# Side-chain changes in a minibinder for an Atopobium CsoR family regulator

The starting design was an 87-residue helical minibinder directed at a CsoR family transcriptional regulator from Atopobium.

Target sequence: MTECPTCHIKHTPRSEQLVKDTTTRLNRAIGQLNGVKQMIEEGRYCGDVLVQLAAAQSAVKAVSRMLLEDHLQSCVVEEIQQGNTEVISEVVDLLKKFS

Starting binder sequence: DPEDYIKEFRIIMRILRQILELAAEKAKDEEEFKEDAEEVFELMYAIAEFFKDDDEEISEKIEEEYAKESVKMRKLYARLLKKLKKQ

The predicted pose of the binder on its target:
Amino acid sequence: MTECPTCHIKHTPRSEQLVKDTTTRLNRAIGQLNGVKQMIEEGRYCGDVLVQLAAAQSAVKAVSRMLLEDHLQSCVVEEIQQGNTEVISEVVDLLKKFS
Amino acid sequence: DPEDYIKEFRIIMRILRQILELAAEKAKDEEEFKEDAEEVFELMYAIAEFFKDDDEEISEKIEEEYAKESVKMRKLYARLLKKLKKQ
């Protein structure tokens, strides 16, 4: 089977633990964002709102780090083992979009 | 927690060393390996920047760890390049 360059079409098996861990952290971030929205609507102190917003951002970034690790360990290593080292530069380009 | 960030970073750097080893194994020649290795070094830098946070303590610790991991990667690179030259 000819593989897609990015693996985004191919359903790569995800561990149930990875899915559980990432979605649990995302649910936390969603709750924190809902709290921020409510605090803004209530006119709460800006410093308190910013602290809560920073917590939500941290939760989202944790998910990003978990997904990056999984991507490198699974898809990237597999592609290189097949001789497709072009995937290295693809990940570099992906990360540039976050900076 | 800054310690958790550092542990996660170290795990990813270990994966990058594995990637460099595989790139050396799959390279047709010395030049192809050098090109792939340059991308691995760029990836290390990009990941370090990705791990940095608004929190200065976390960012400082990541910079320190990146410096240590860069030394490890450069030593591995030199070792792998030497092996390729003997083939």

All structures and binding effects described here came from computation rather than experiment.

The binder sat on the target through its first two helices. In helix 1, Ile12, Ile15 and Ile19 followed the target surface from Glu69 to Ile88, while Glu8 paired with target Arg65. In helix 2, Leu43, Ile47 and Phe50 covered a hydrophobic stretch that included target Val91, Leu95 and Phe98. Each variant was compared with the parent sequence, the best design at that point.

## E8T+I11R+E39K

Predicted binding was stronger with E8T+I11R+E39K. Thr8 gave up the salt bridge to target Arg65 but still packed against it. Further along helix 1, Arg11 added a salt bridge to target Glu69, and in helix 2, Lys39 formed one with target Glu86. Complementing these acidic residues plausibly helped, although no change was tested alone. All three were carried forward.

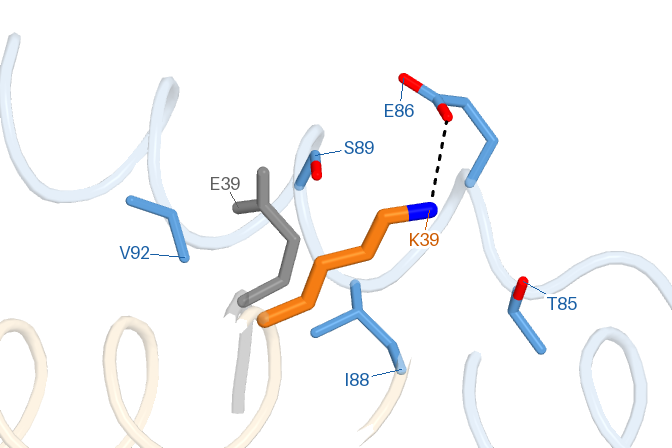
E39K beside target Glu86, Ile88 and Ser89, with the old side chain gray, the new one orange and target residues blue. Throughout, dashed lines are the polar contacts of just the one model drawn; the discussion ignores those that don't recur across predictions.

## I12L+A46Q+I58Y

I12L+A46Q+I58Y was predicted to be damaging. Leu12 kept target Leu68 and Glu69 but lost Leu72, suggesting that isoleucine's branching fitted better. Gln46 put a polar group against target Leu95 and Lys96, while position 58, in helix 3, still made no lasting target contact.

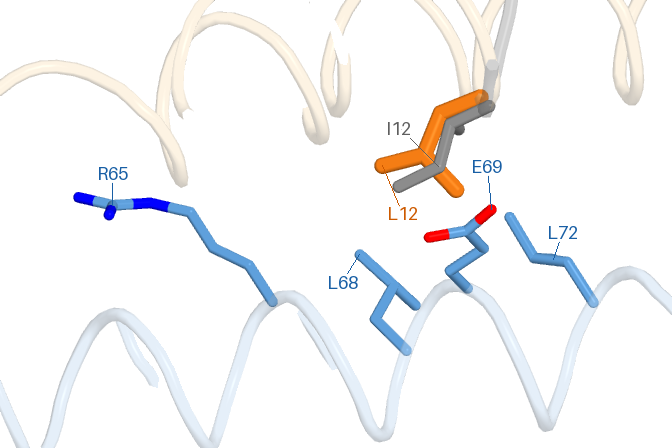
I12L near target Leu68, Glu69 and Leu72.

## T8Y+E42F+D53Q

T8Y+E42F+D53Q weakened predicted binding sharply. The bulky Tyr8 lay against target Met66 and Glu69 instead of Arg65, and binder Ile12 lost target Leu72, so helix 1 may have been displaced. Phe42 packed against target Val92 and Lys96 without the former salt bridge to the lysine. Loop residue 53 remained peripheral.

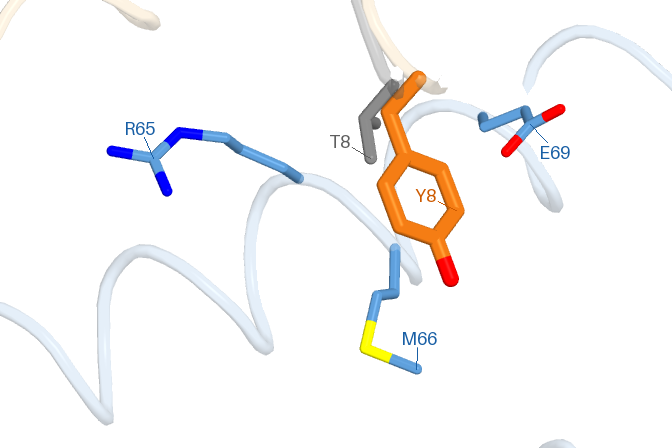
T8Y with target Arg65, Met66 and Glu69.

## I12L+I15V+E42D

With I12L+I15V+E42D, predicted binding was weaker. Leu12 again missed target Leu72, although the smaller Val15 retained both Leu72 and Gln73. The shortened Asp42 no longer paired with target Lys96 and only grazed Val92. Thinner hydrophobic packing was one possible cause.

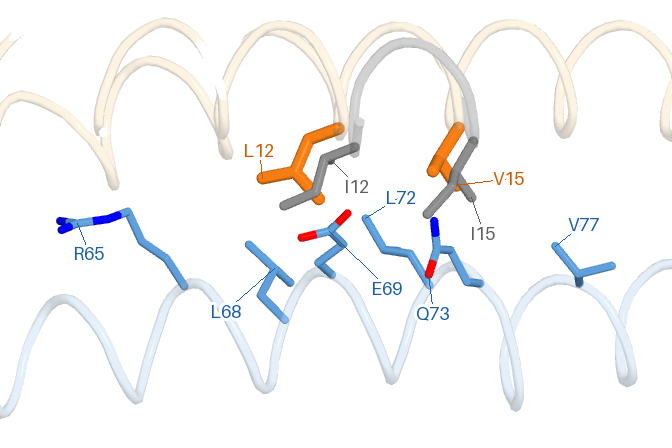
I12L and I15V alongside target Leu68, Glu69, Leu72 and Gln73.

## F50L

The single change F50L was predicted to be damaging. At the end of helix 2, Phe50 had spanned target Ser64, Leu68, Leu95 and Phe98, whereas leucine only brushed Leu68. Binder Ile12 also lost target Leu68 and Leu72. The broad aromatic ring apparently filled a site that leucine could not.

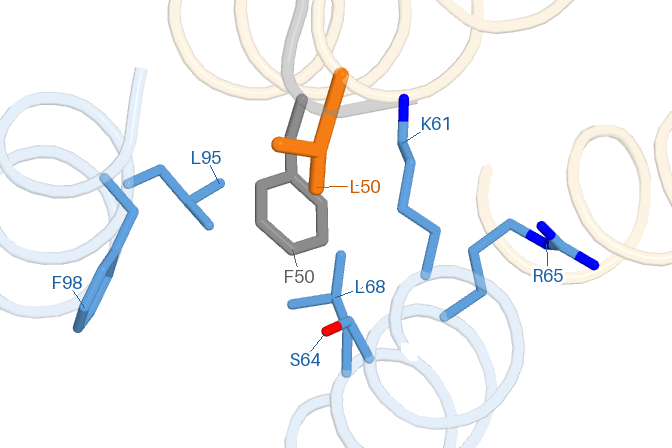
F50L among target Ser64, Leu68, Leu95 and Phe98.

## K26S+E42F+L43W

Predicted binding was much weaker for K26S+E42F+L43W. Ser26 hydrogen-bonded to the backbone of target Ile80 instead of Gln81, and Phe42 again removed the salt bridge to target Lys96. Trp43 kept leucine's partners and added target Leu95, but binder Asp36 lost target Thr85 and binder Ile12 lost target Leu72. The large indole may have disturbed the surrounding fit.

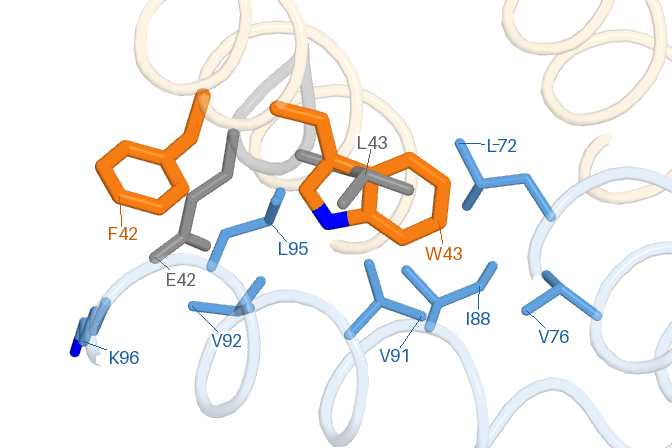
L43W and E42F facing target Ile88, Val91, Val92, Leu95 and Lys96.

## A23I

A23I was predicted to be advantageous and entered the parent sequence. In helix 1, alanine had only skimmed target Ile80, and isoleucine came similarly close to Thr85 and Ile88 as well. Such light contacts did not clearly explain the gain, although the larger side chain may have filled space at the interface edge.

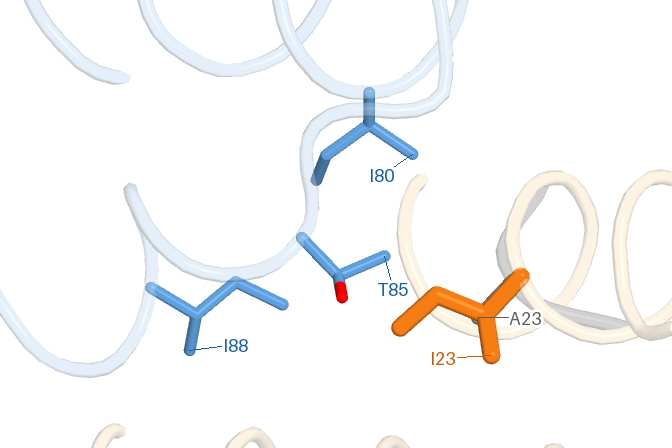
A23I near target Ile80, Thr85 and Ile88.

## I12L+L22F+F51W

Combining I12L+L22F+F51W lowered predicted binding strength. Leu12 now held only target Glu69, and Phe22 exchanged target Ile80 for Val77. Trp51 reached target Leu68 but lacked the backbone hydrogen bond that Phe51 had made to target Arg65. Binder Ile47 lost target Leu68 and Leu95, suggesting that the larger rings came at the expense of existing packing.

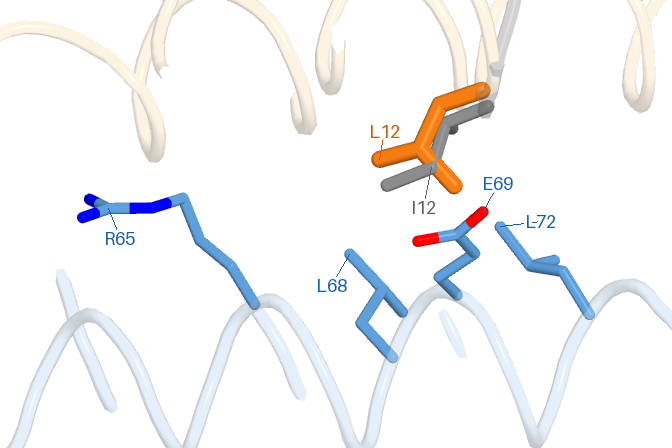
I12L with target Arg65, Leu68, Glu69 and Leu72.

## E42K

E42K was predicted to be tolerated, leaving binding about the same, and was not retained. Lys42 lost the salt bridge to target Lys96 and most contact with Val92, while binder Lys39 gained a hydrogen bond to target Thr85. The bridge therefore seemed dispensable, and its loss alone was unlikely to explain the earlier Phe42 and Asp42 variants.

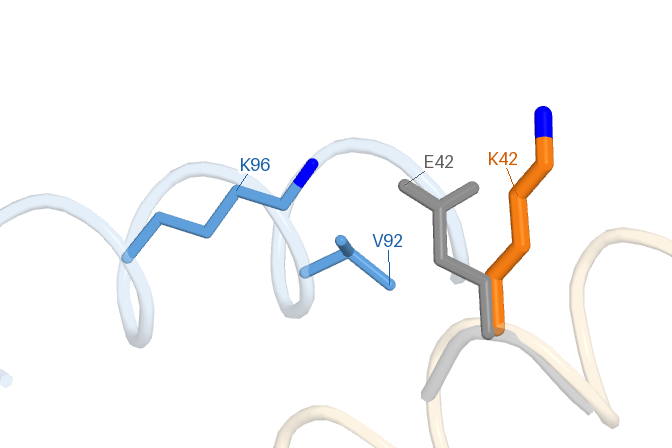
E42K beside target Val92 and Lys96.

## I12G+D36T+F51E

For I12G+D36T+F51E, predicted binding was weaker. Glycine removed the packing at position 12 and may also have destabilized helix 1. Thr36 still touched target Thr85 but without a hydrogen bond. Glu51 lay against target Arg65, forming no salt bridge despite its charge, and the backbone hydrogen bond there disappeared.

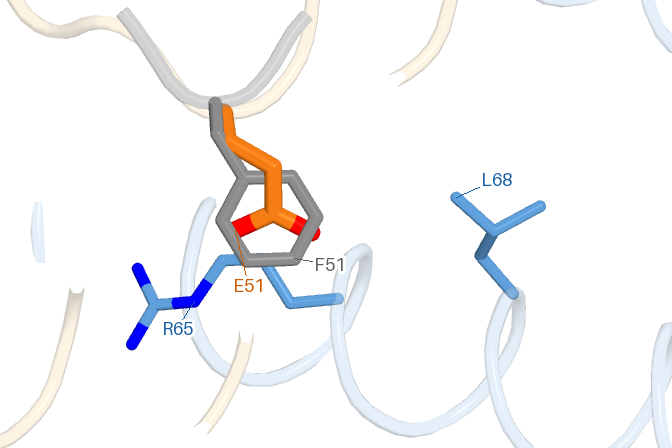
F51E next to target Arg65 and Leu68.

## T8N+I15Y+D54Y

A damaging effect was predicted for T8N+I15Y+D54Y. Asn8 left target Arg65 to hydrogen-bond with Glu69. Tyr15 rested on target Glu69 and Gln73 rather than Leu72, which binder Ile12 also lost, and uncovering this leucine probably carried a cost. Loop residue 54 stayed clear of the target.

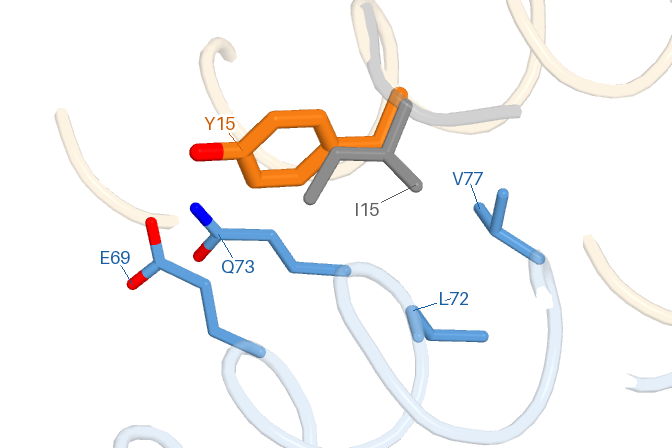
I15Y with target Glu69, Leu72 and Gln73.

## R11Y+F51L+D54E

R11Y+F51L+D54E made predicted binding far weaker. Tyr11 hydrogen-bonded to target Gln73 but could not maintain the salt bridge to Glu69. Leu51 still packed against target Arg65 without the backbone hydrogen bond, and Glu54 made no persistent contact. The result was consistent with a need for positive charge at position 11, though it did not isolate that effect.

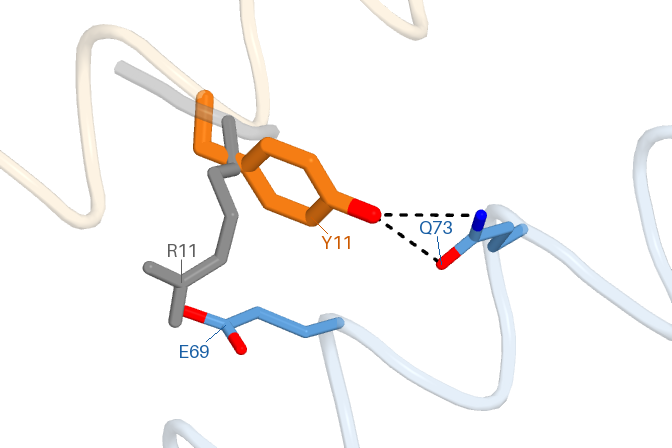
R11Y opposite target Glu69 and Gln73.

## I12W+K26N+L43M

Predicted binding weakened with I12W+K26N+L43M. Trp12 kept isoleucine's partners, reached target Arg65 and hydrogen-bonded to Glu69, but binder Thr8, Ile19 and Ile47 each lost packing, perhaps through crowding. Asn26 bonded to the backbone of target Ile80 and let go of Gln81. Met43 preserved leucine's contacts.

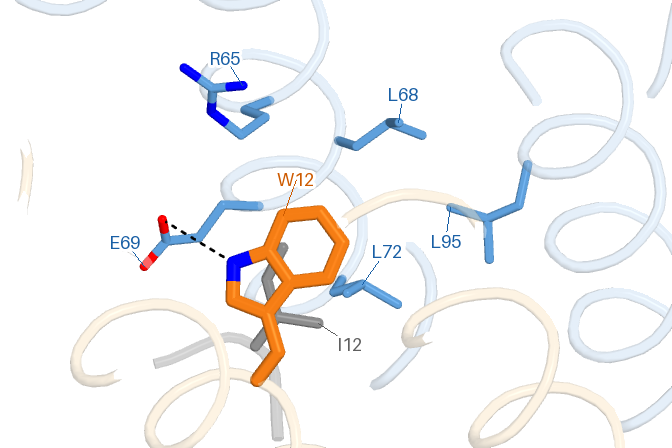
I12W among target Arg65, Leu68, Glu69 and Leu72.

## Q18Y+K26R+D55N

Predicted binding strengthened with Q18Y+K26R+D55N, which became the parent sequence. Gln18 had scarcely reached target Gln73, whereas Tyr18 packed against Val77. Arg26 kept its hold on target Gln81 and hydrogen-bonded to the backbones of both Ile80 and Gln81, a suitable role for a guanidinium group at the end of a target helix. Loop residue Asn55 had no steady contact, so the helix 1 changes were the likelier contributors.

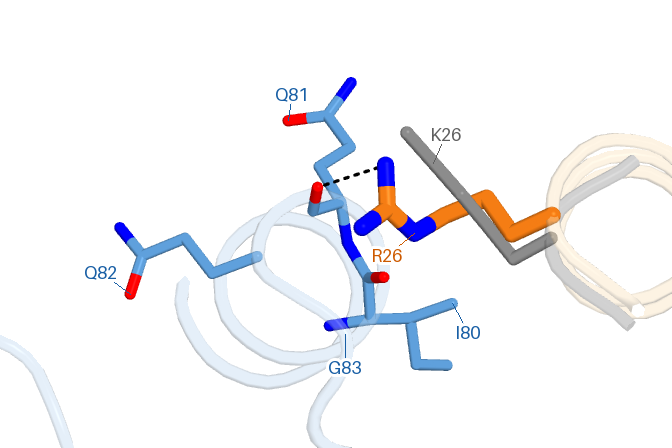
K26R beside target Ile80, Gln81, Gln82 and Gly83.

## Y18I+K39D+D53H

Y18I+K39D+D53H was predicted to be damaging. Ile18 fell short of target Val77. Asp39 kept target Ile88 but lost the Thr85 hydrogen bond and the Glu86 salt bridge, placing like charges near each other. His53 only grazed target Lys61. Either of the first two changes could have caused the decline.

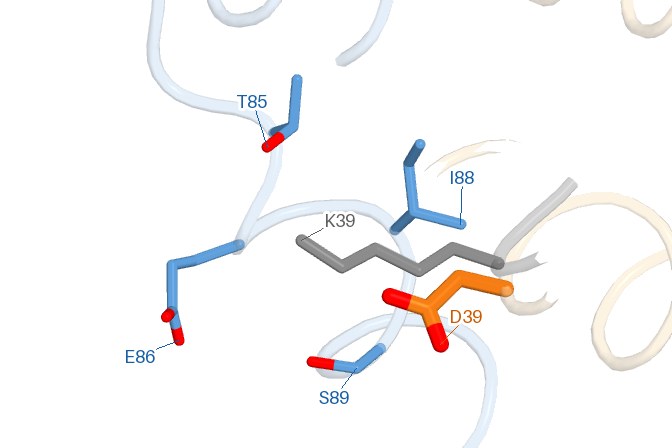
K39D near target Thr85, Glu86 and Ile88.

## R26S+L43Y+F51S

With R26S+L43Y+F51S, predicted binding was much weaker. The complex could not be modelled reliably, so new contacts could not be assigned. The changes removed arginine's reach to the target backbone, put a large polar ring at the position facing target Ile88, Val91 and Val92, and deleted the ring that had covered target Arg65.

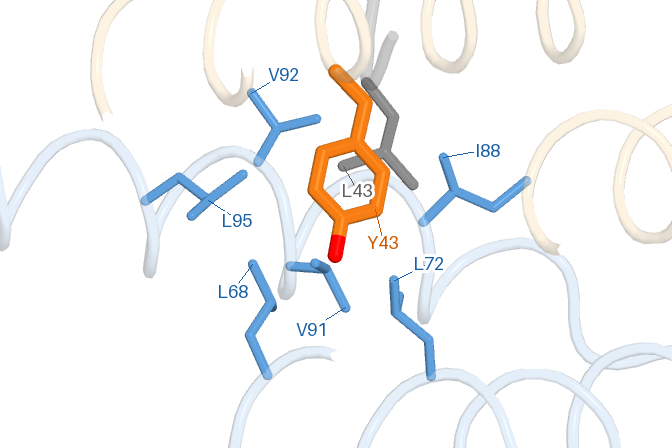
L43Y with target Ile88, Val91, Val92 and Leu95.

## Final design

The best design combined E8T+I11R+Q18Y+A23I+K26R+E39K+D55N. Its predicted binding was far stronger than that of the starting design, and its interface was modelled with confidence.

Final binder sequence: DPEDYIKTFRRIMRILRYILELIAERAKDEEEFKEDAEKVFELMYAIAEFFKDDNEEISEKIEEEYAKESVKMRKLYARLLKKLKKQ

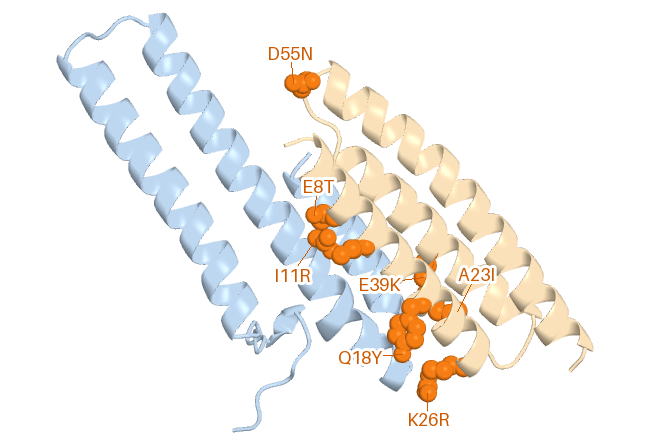
The final complex, with the target pale blue, the binder pale orange and side chains that differ from the start as orange spheres.

## What the predictions favored

The predictions favored a closely fitted hydrophobic center. Binder Phe50 covered target Leu68, Leu95 and Phe98, and its ring was the best-supported requirement. Ile12 and Ile15 suited target Leu72, while Leu43 and Ile47 supplied aliphatic packing from helix 2. Isoleucine at position 23 was advantageous on its own.

Around that center, the favored side chains were long and basic: Arg11 for target Glu69, Lys39 for target Glu86, and Arg26 for the target backbone at Ile80 and Gln81. Tyr18 against target Val77 and Phe51 against target Arg65 completed the edges. These preferences rested on combined changes, and position 42 accepted either charge.

Changes to avoid were shrinking Phe50 and, less certainly, replacing Ile12, shortening residue 26, making residue 39 acidic, or introducing aromatic side chains at positions 8, 11, 15, 42 or 43. Added bulk often made new contacts while neighboring residues lost theirs.